# Tuning a minibinder against an Hpt domain

Our target is an Hpt domain-containing protein from Loktanella sp. IMCC34160: MPPPPVTRLSPVESLRIDNDLVEGLYADLGREAADLVVCRALEDLANRMNRIEAEHRACAFDLVQKEARRIMAVAQQIGLTEIANAASAVRHCAQAGQTIATVATLARLRRLNDRAMTEIWAGRDAAP

Our starting binder has 70 residues: MLSLEEIIDRIHDKFEEKFDEAPDDGDDIDFDEAMEFFMEFIREFVDEDDPDFEVLQRVVRYLIRFYLLQ

In silico complex, binder last:
């Protein structure tokens, strides 16, 4: 079984990660439980990303706002500050009825979400 | 006997269920009430003398904090 990832999620590039929160998470829960919470949160973010895009395609803008708030909460629990901020932008643009801005902010949220999956999973594997 | 992973998955599923059932995001969640609800849920399949019980309490407390921020 691979060892737990490095002691923190490294800010490999433009992903802003709340390292103090992540260190606190691991200190409070222990490595095994914290790893499970992180893995499930990442899975949840991936699923919600697909869901918010489907809701947007269906023009269900109230659901888009609700989903964006949920993405904010999940991202914050594992210190993914930039994802939380991007989700907040989606929520605000959808709330304001800004159709083009909502598309643009959703695209950014997707890119950040995909990068987090790649960077965090790579970090876990990079420490054999 | 459920593994820690299965238990944590069930906790997350329950959080998602309650969030999906909740009205608009303007509702404040009372922390003690939420804590009691999720710990009662966990007791359905985890004994209080299970060595993981204390860490599961911390997991629930951690997740509620982020639910309450919204």
């Amino acid at each position: 079984m691979p060892p737990p990832p490095v002691t923190r999620l490294s800010p490999v590039e433009s992903l802003r990660i709340d390292n103090d929160l992540v260190e606190g998470l691991y200190a409070d829960l222990g490595r095994e439980a914290a790893d499970l919470v992180v893995c499930r949160a990442l899975e949840d973010l991936a699923n919600r990303m697909n869901r918010i895009e489907a809701e947007h395609r269906a023009c269900a803008f109230d659901l888009v706002q609700k989903e964006a708030r949920r993405i904010m909460a999940v991202a914050q629990q594992i210190g993914l500050t930039e994802i939380a901020n991007a989700a907040s932008a989606v929520r605000h643009c959808a709330q304001a009825g800004q159709t083009i801005a909502t598309v643009a902010t959703l695209a950014r949220l997707r890119r950040l979400n995909d990068r987090a999956m790649t960077e965090i999973w790579a970090g876990r594997d990079a420490a054999p | 006997m459920l593994s820690l992973e299965e238990i944590i998955d069930r906790i997350h599923d329950k959080f998602e269920e309650k969030f999906d059932e909740a009205p608009d995001d303007g509702d404040d969640i009372d922390f003690d009430e939420a804590m009691e609800f999720f710990m009662e849920f966990i007791r359905e399949f985890v004994d209080e003398d299970d060595p993981d019980f204390e860490v599961l309490q911390r997991v629930v407390r951690y997740l509620i904090r982020f639910y309450l921020l919204q």

The site is helical, with greasy side chains such as L29, L36 and V37, a polar Q77, and several arginines, including R40, R48 and R70. The binder meets it mainly with helices 1 and 3. Every structure here is a model, and every effect on binding is a prediction drawn from those models. Each mutant is built on, and compared with, the best design so far, which I call the template.

## 1. L4F/D9Q/F66I

This mutant's affinity is estimated to be lower than the template's. Binder F4 adds a contact with target A33, but Q9 gives up a salt bridge to target R40. The smaller I66 keeps target Q77 while losing L21 and Q76. We can't divide the blame among the three.

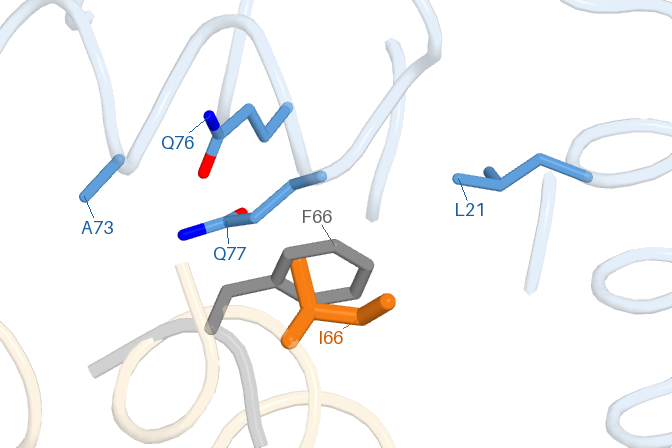
F66I near target L21, Q76 and Q77, with the old side chain gray, the new one orange and target residues blue. Each close-up shows one of several predicted models, with close polar atoms joined by dashes; the text counts only contacts that most of the models share.

## 2. E16Q/Y67H

In simulations, E16Q/Y67H is predicted to bind about as favorably as the template. Binder E16 pairs with target R40 but sits near the like-charged D44. Neutral Q16 hydrogen-bonds to D44 instead, and H67 finds target Q77. The lost salt bridge may offset these gains, and the template stays.

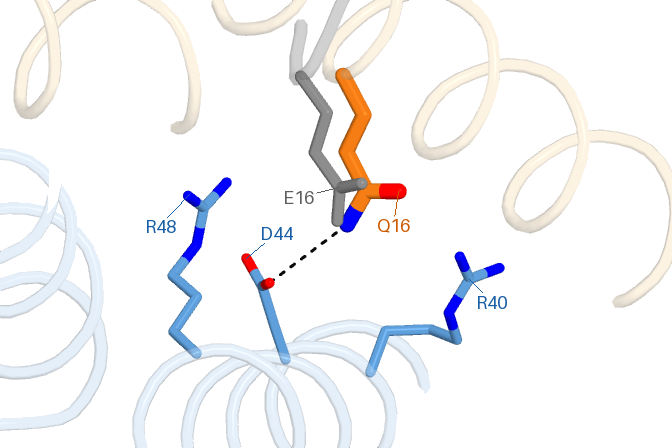
E16Q beside target R40, D44 and R48.

## 3. H12D/Y62F

Under H12D/Y62F, predicted affinity moves sharply downward. Binder D12 forms a salt bridge with target R40 but leaves V37. F62 lacks the hydroxyl that bonded to the backbone of target Q77. The binder shifts, and its D13 and E16 lose their bridges to R40, so perhaps another acid overcrowds that arginine.

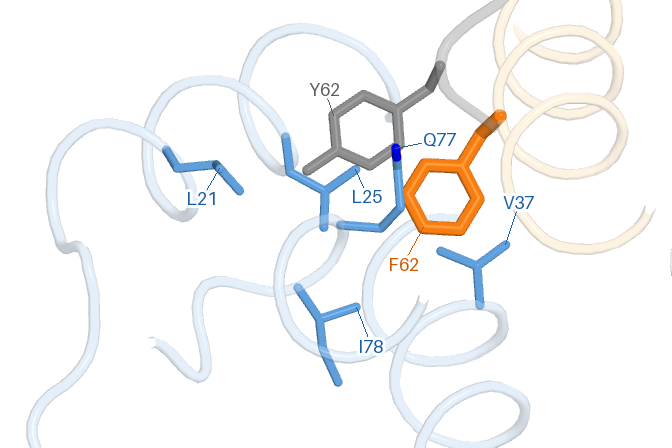
Y62F among target L25, V37 and Q77.

## 4. R58M/Q70Y

I'd call R58M/Q70Y a predicted loser for binding. Binder M58 still lies against target D28, though with no positive charge to complement it. Y70 replaces a hydrogen bond to target Q76 with simple packing. Either loss of polar character could matter.

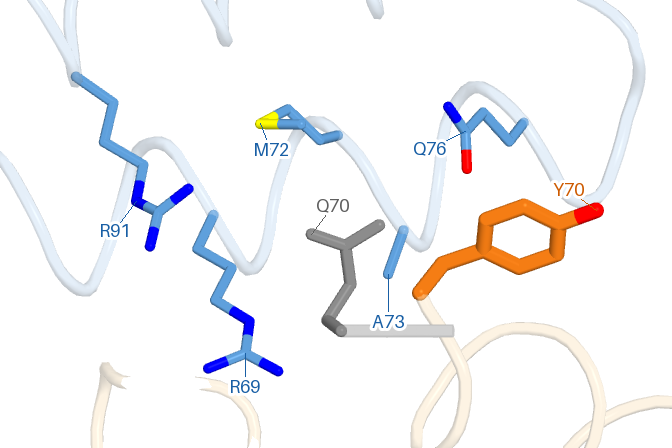
Q70Y near target A73 and Q76.

## 5. D20E/L63N

In terms of modelled binding, D20E/L63N is a step backward. Binder D20 only grazes the target, whereas the longer E20 reaches target R48 and R51. N63 hydrogen-bonds to target Q77, where leucine simply packed. But helix 1 loosens its hold on target V37 and R40, which may outweigh the new bonds.

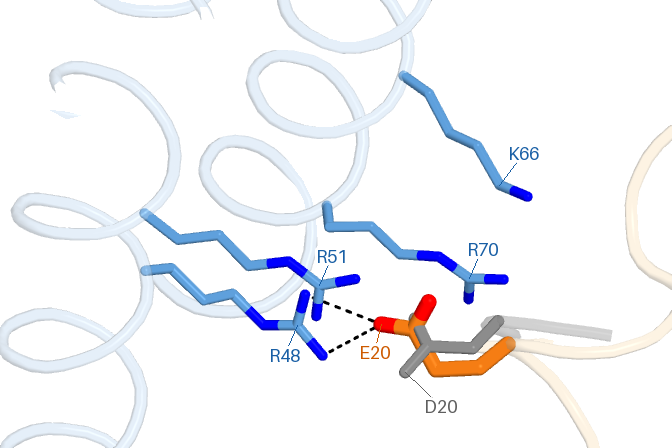
D20E with target R48, R51, K66 and R70.

## 6. E16Q/D25Q

Let's talk about E16Q/D25Q, which leaves predicted binding essentially unchanged. Binder Q16 trades target R40 for hydrogen bonds to D44 and R48. Q25 abandons salt bridges to target R69 and R91, suggesting that these are dispensable or compensated for. We keep the template.

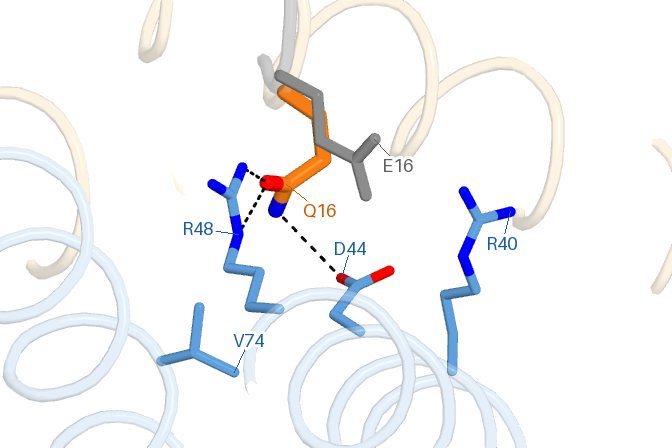
E16Q with target R40, D44, R48 and V74.

## 7. H12L/D25R/F66M

The estimated affinity of this mutant falls below the template's. Binder L12 keeps target R40 but loses V37, and M66 loses target Q76. R25 puts a positive charge where an acid paired with two target arginines, and it finds no lasting partner. All three positions give something up.

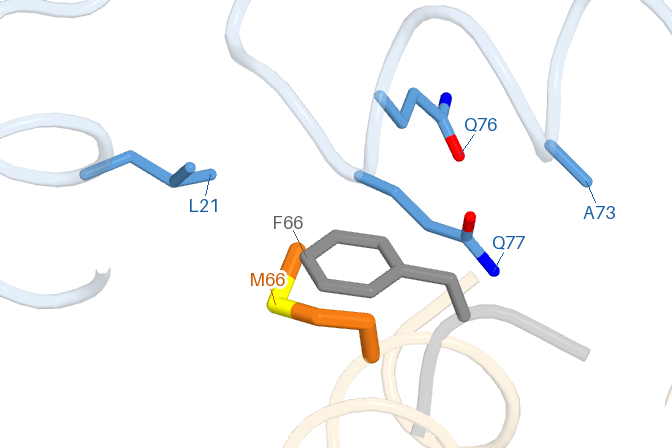
F66M beside target L21, Q76 and Q77.

## 8. D50N/L63Y

In simulations, D50N/L63Y is predicted to bind more favorably, and it becomes our template. Binder position 50 has no stable contact before or after, and Y63 rests on target Q77 just as leucine did. The gains appear elsewhere, as binder H12 and Y67 both hydrogen-bond to target D44. The larger ring may reseat the helices, but neither mutation is tested alone.

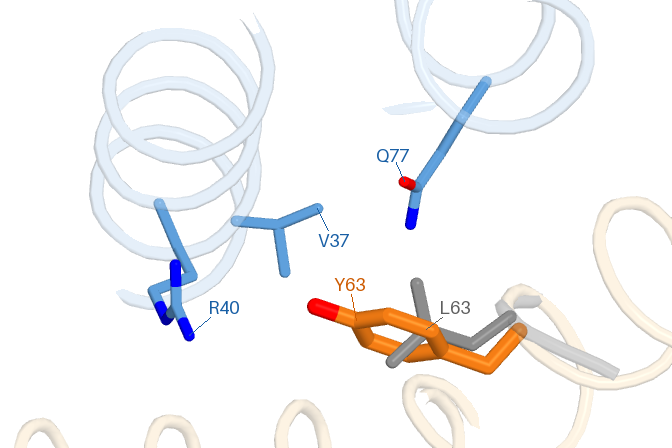
L63Y near target V37, R40 and Q77.

## 9. D9Q/Y67L

Under D9Q/Y67L, computed affinity hardly moves, so the template stands. Binder Q9 holds target R40 through a hydrogen bond in place of a salt bridge. L67 lets go of target D44 and V74. Apparently the interface can manage without the tyrosine's contacts.

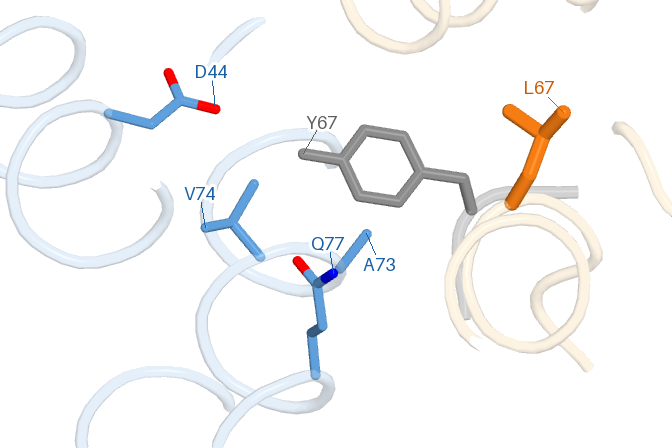
Y67L with target D44 and V74.

## 10. H12L/F19M/D20E

I'd call this mutant a loser for predicted binding. Binder L12 can't make histidine's hydrogen bond to target D44. M19 keeps only target R70, where phenylalanine also covered R69 and A73. E20 swaps its hold on target K66 and R70 for R51. The thinner packing along helix 1 is a plausible cause.

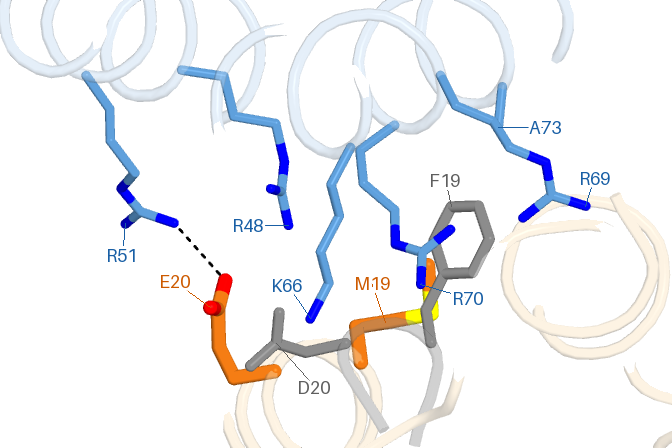
F19M and D20E among target R48, R51, R69 and R70.

## 11. E16S/F66I/Y67L

For modelled binding, E16S/F66I/Y67L is a large improvement, and it becomes the template. Binder S16 gives up a bridge to target R48 but also removes a negative charge beside D44. I66 leaves target L21 and Q76 for A73 and V74, keeping Q77, while L67 makes no persistent contact. Binder F19 now reaches target R48 and V74, and D20 pairs with R51.

I infer that three smaller side chains let their neighbors settle in. Notice that F66I appears in a mutant predicted to be weaker and Y67L in a neutral one, so context seems to matter.

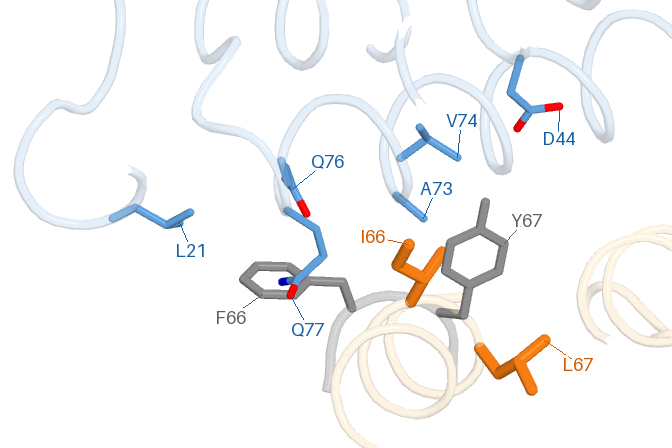
F66I and Y67L near target D44, A73, V74 and Q77.

## 12. F19T/L69F

Let's talk about F19T/L69F, which badly hurts predicted binding. Binder F19 spans target R48, R70 and V74, but little T19 touches only R70. F69 loses leucine's contacts with target A73 and Q77. Both changes strip away nonpolar packing, which probably explains the drop.

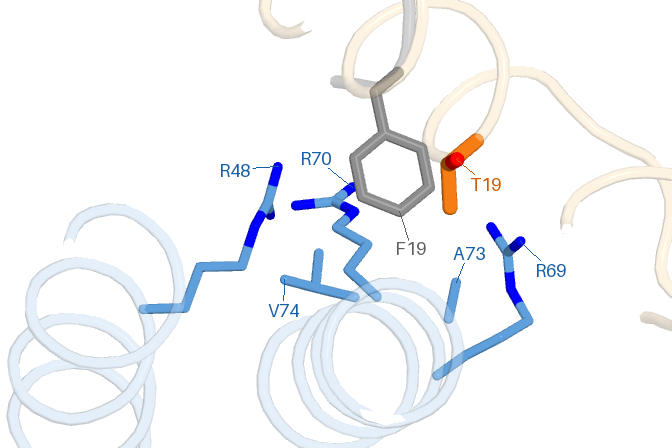
F19T facing target R48, R70 and V74.

## 13. R58I/I66R/L69Y

This mutant's affinity is estimated to be close to the template's, and we don't carry it forward. Binder I58 adds target L29 to its contact with D28. R66 loses target A73 but hydrogen-bonds to Q77, and Y69 spreads over target M72, A73 and Q76. Meanwhile binder Y62 moves off target V37 and I78, so gains and losses may cancel.

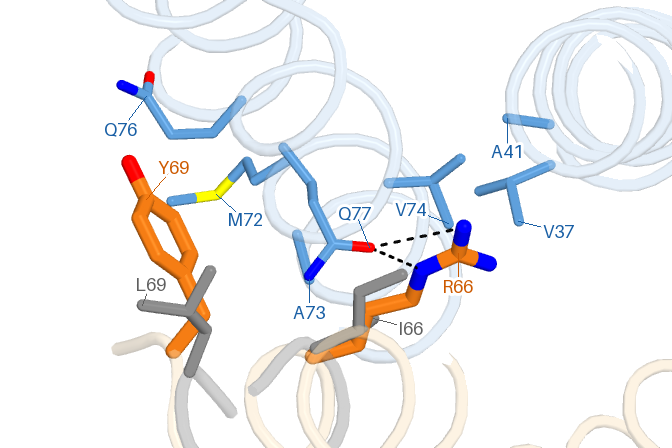
I66R and L69Y near target M72, A73, Q76 and Q77.

## 14. I8F/R58H

In simulations, I8F/R58H is predicted to bind less favorably than the template. Binder F8 leaves target A33 for V37 and R40, keeping L36, and H58 adds target L29. Binder V59 loses both L29 and V37 on the target, so the new rings may be displacing a well-fitted neighbor.

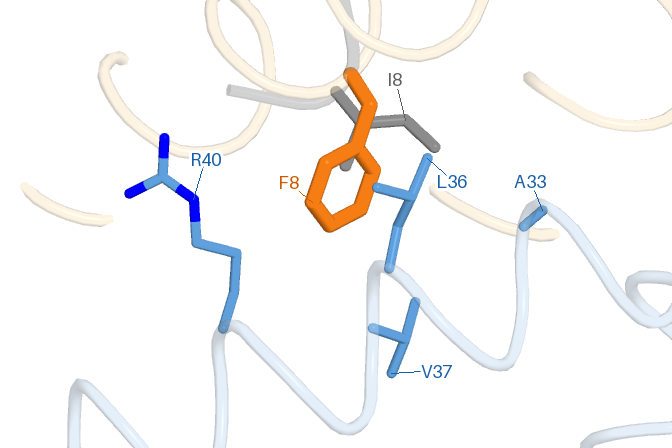
I8F among target A33, L36, V37 and R40.

## 15. L4I/A22M

Under L4I/A22M, predicted affinity stays about level, and the template remains. Binder I4 keeps target E32 but loses A33 and L36. A22 only brushes target R70, and M22 finds no steady partner. These peripheral positions seem forgiving.

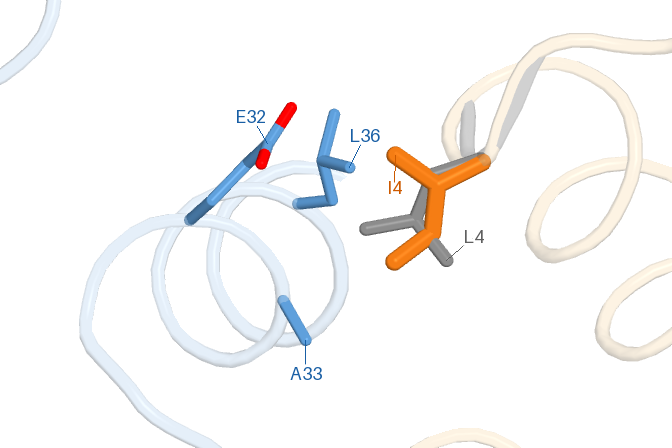
L4I beside target E32, A33 and L36.

## 16. L4I/D20G

I'd call L4I/D20G a heavy loser for predicted binding. Binder I4 scarcely reaches the target, and G20 has no carboxylate to bridge target R48 and R51. The binder shifts, and its F19 comes off target R48 and R70. Since L4I is tolerated alongside A22M, I suspect the glycine, which also tends to destabilize helices.

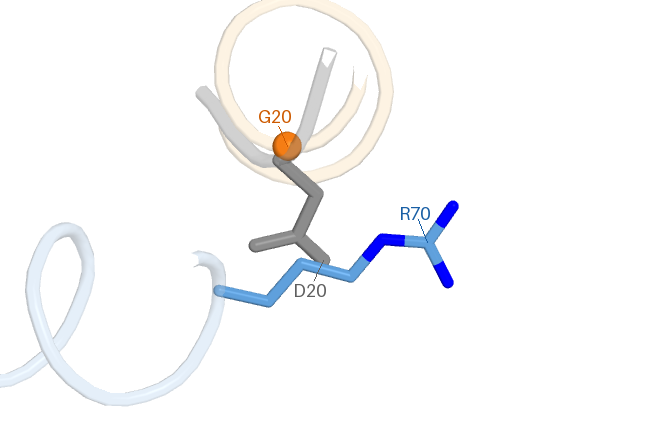
D20G near target R70, with the old binder laid onto the new pose.

## What this target wants

Our best design is mutant 11, which carries E16S/D50N/L63Y/F66I/Y67L and is predicted to bind far better than the start: MLSLEEIIDRIHDKFSEKFDEAPDDGDDIDFDEAMEFFMEFIREFVDEDNPDFEVLQRVVRYYIRILLLQ

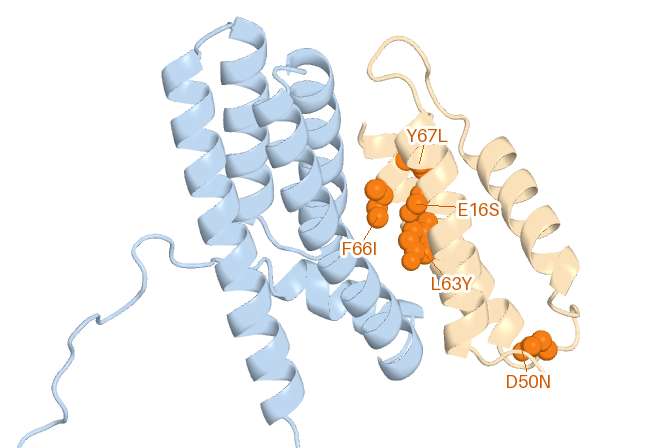
The final complex, with the target pale blue, the binder pale orange and the changed side chains as orange spheres.

The predictions favor a binder whose helix 1 offers aromatic F19 to target R48, R70 and V74, acidic D20 to target R48 and R51, and H12 to target R40 and D44. Every mutant that alters one of these three fares worse in the models, though always with other mutations present. Binder D9 and D13 pair with target R40, but position 16, near target D44, can be small and neutral.

The models also favor compact hydrophobic side chains at binder positions 8 and 59, covering the target's patch from L29 to V37. Along helix 3, Y62 lies on target L25, V37 and I78, while I66 and L69 meet target A73 and Q77. Those last two allow some variation, and Y63 belongs to a favorable pair of mutations.

The predictions argue against shrinking binder position 19, putting glycine at 20, adding an acid at 12 or forcing a ring into 8. Above all, they favor mutations that keep the neighboring contacts seated, since a new salt bridge can cost more elsewhere than it brings.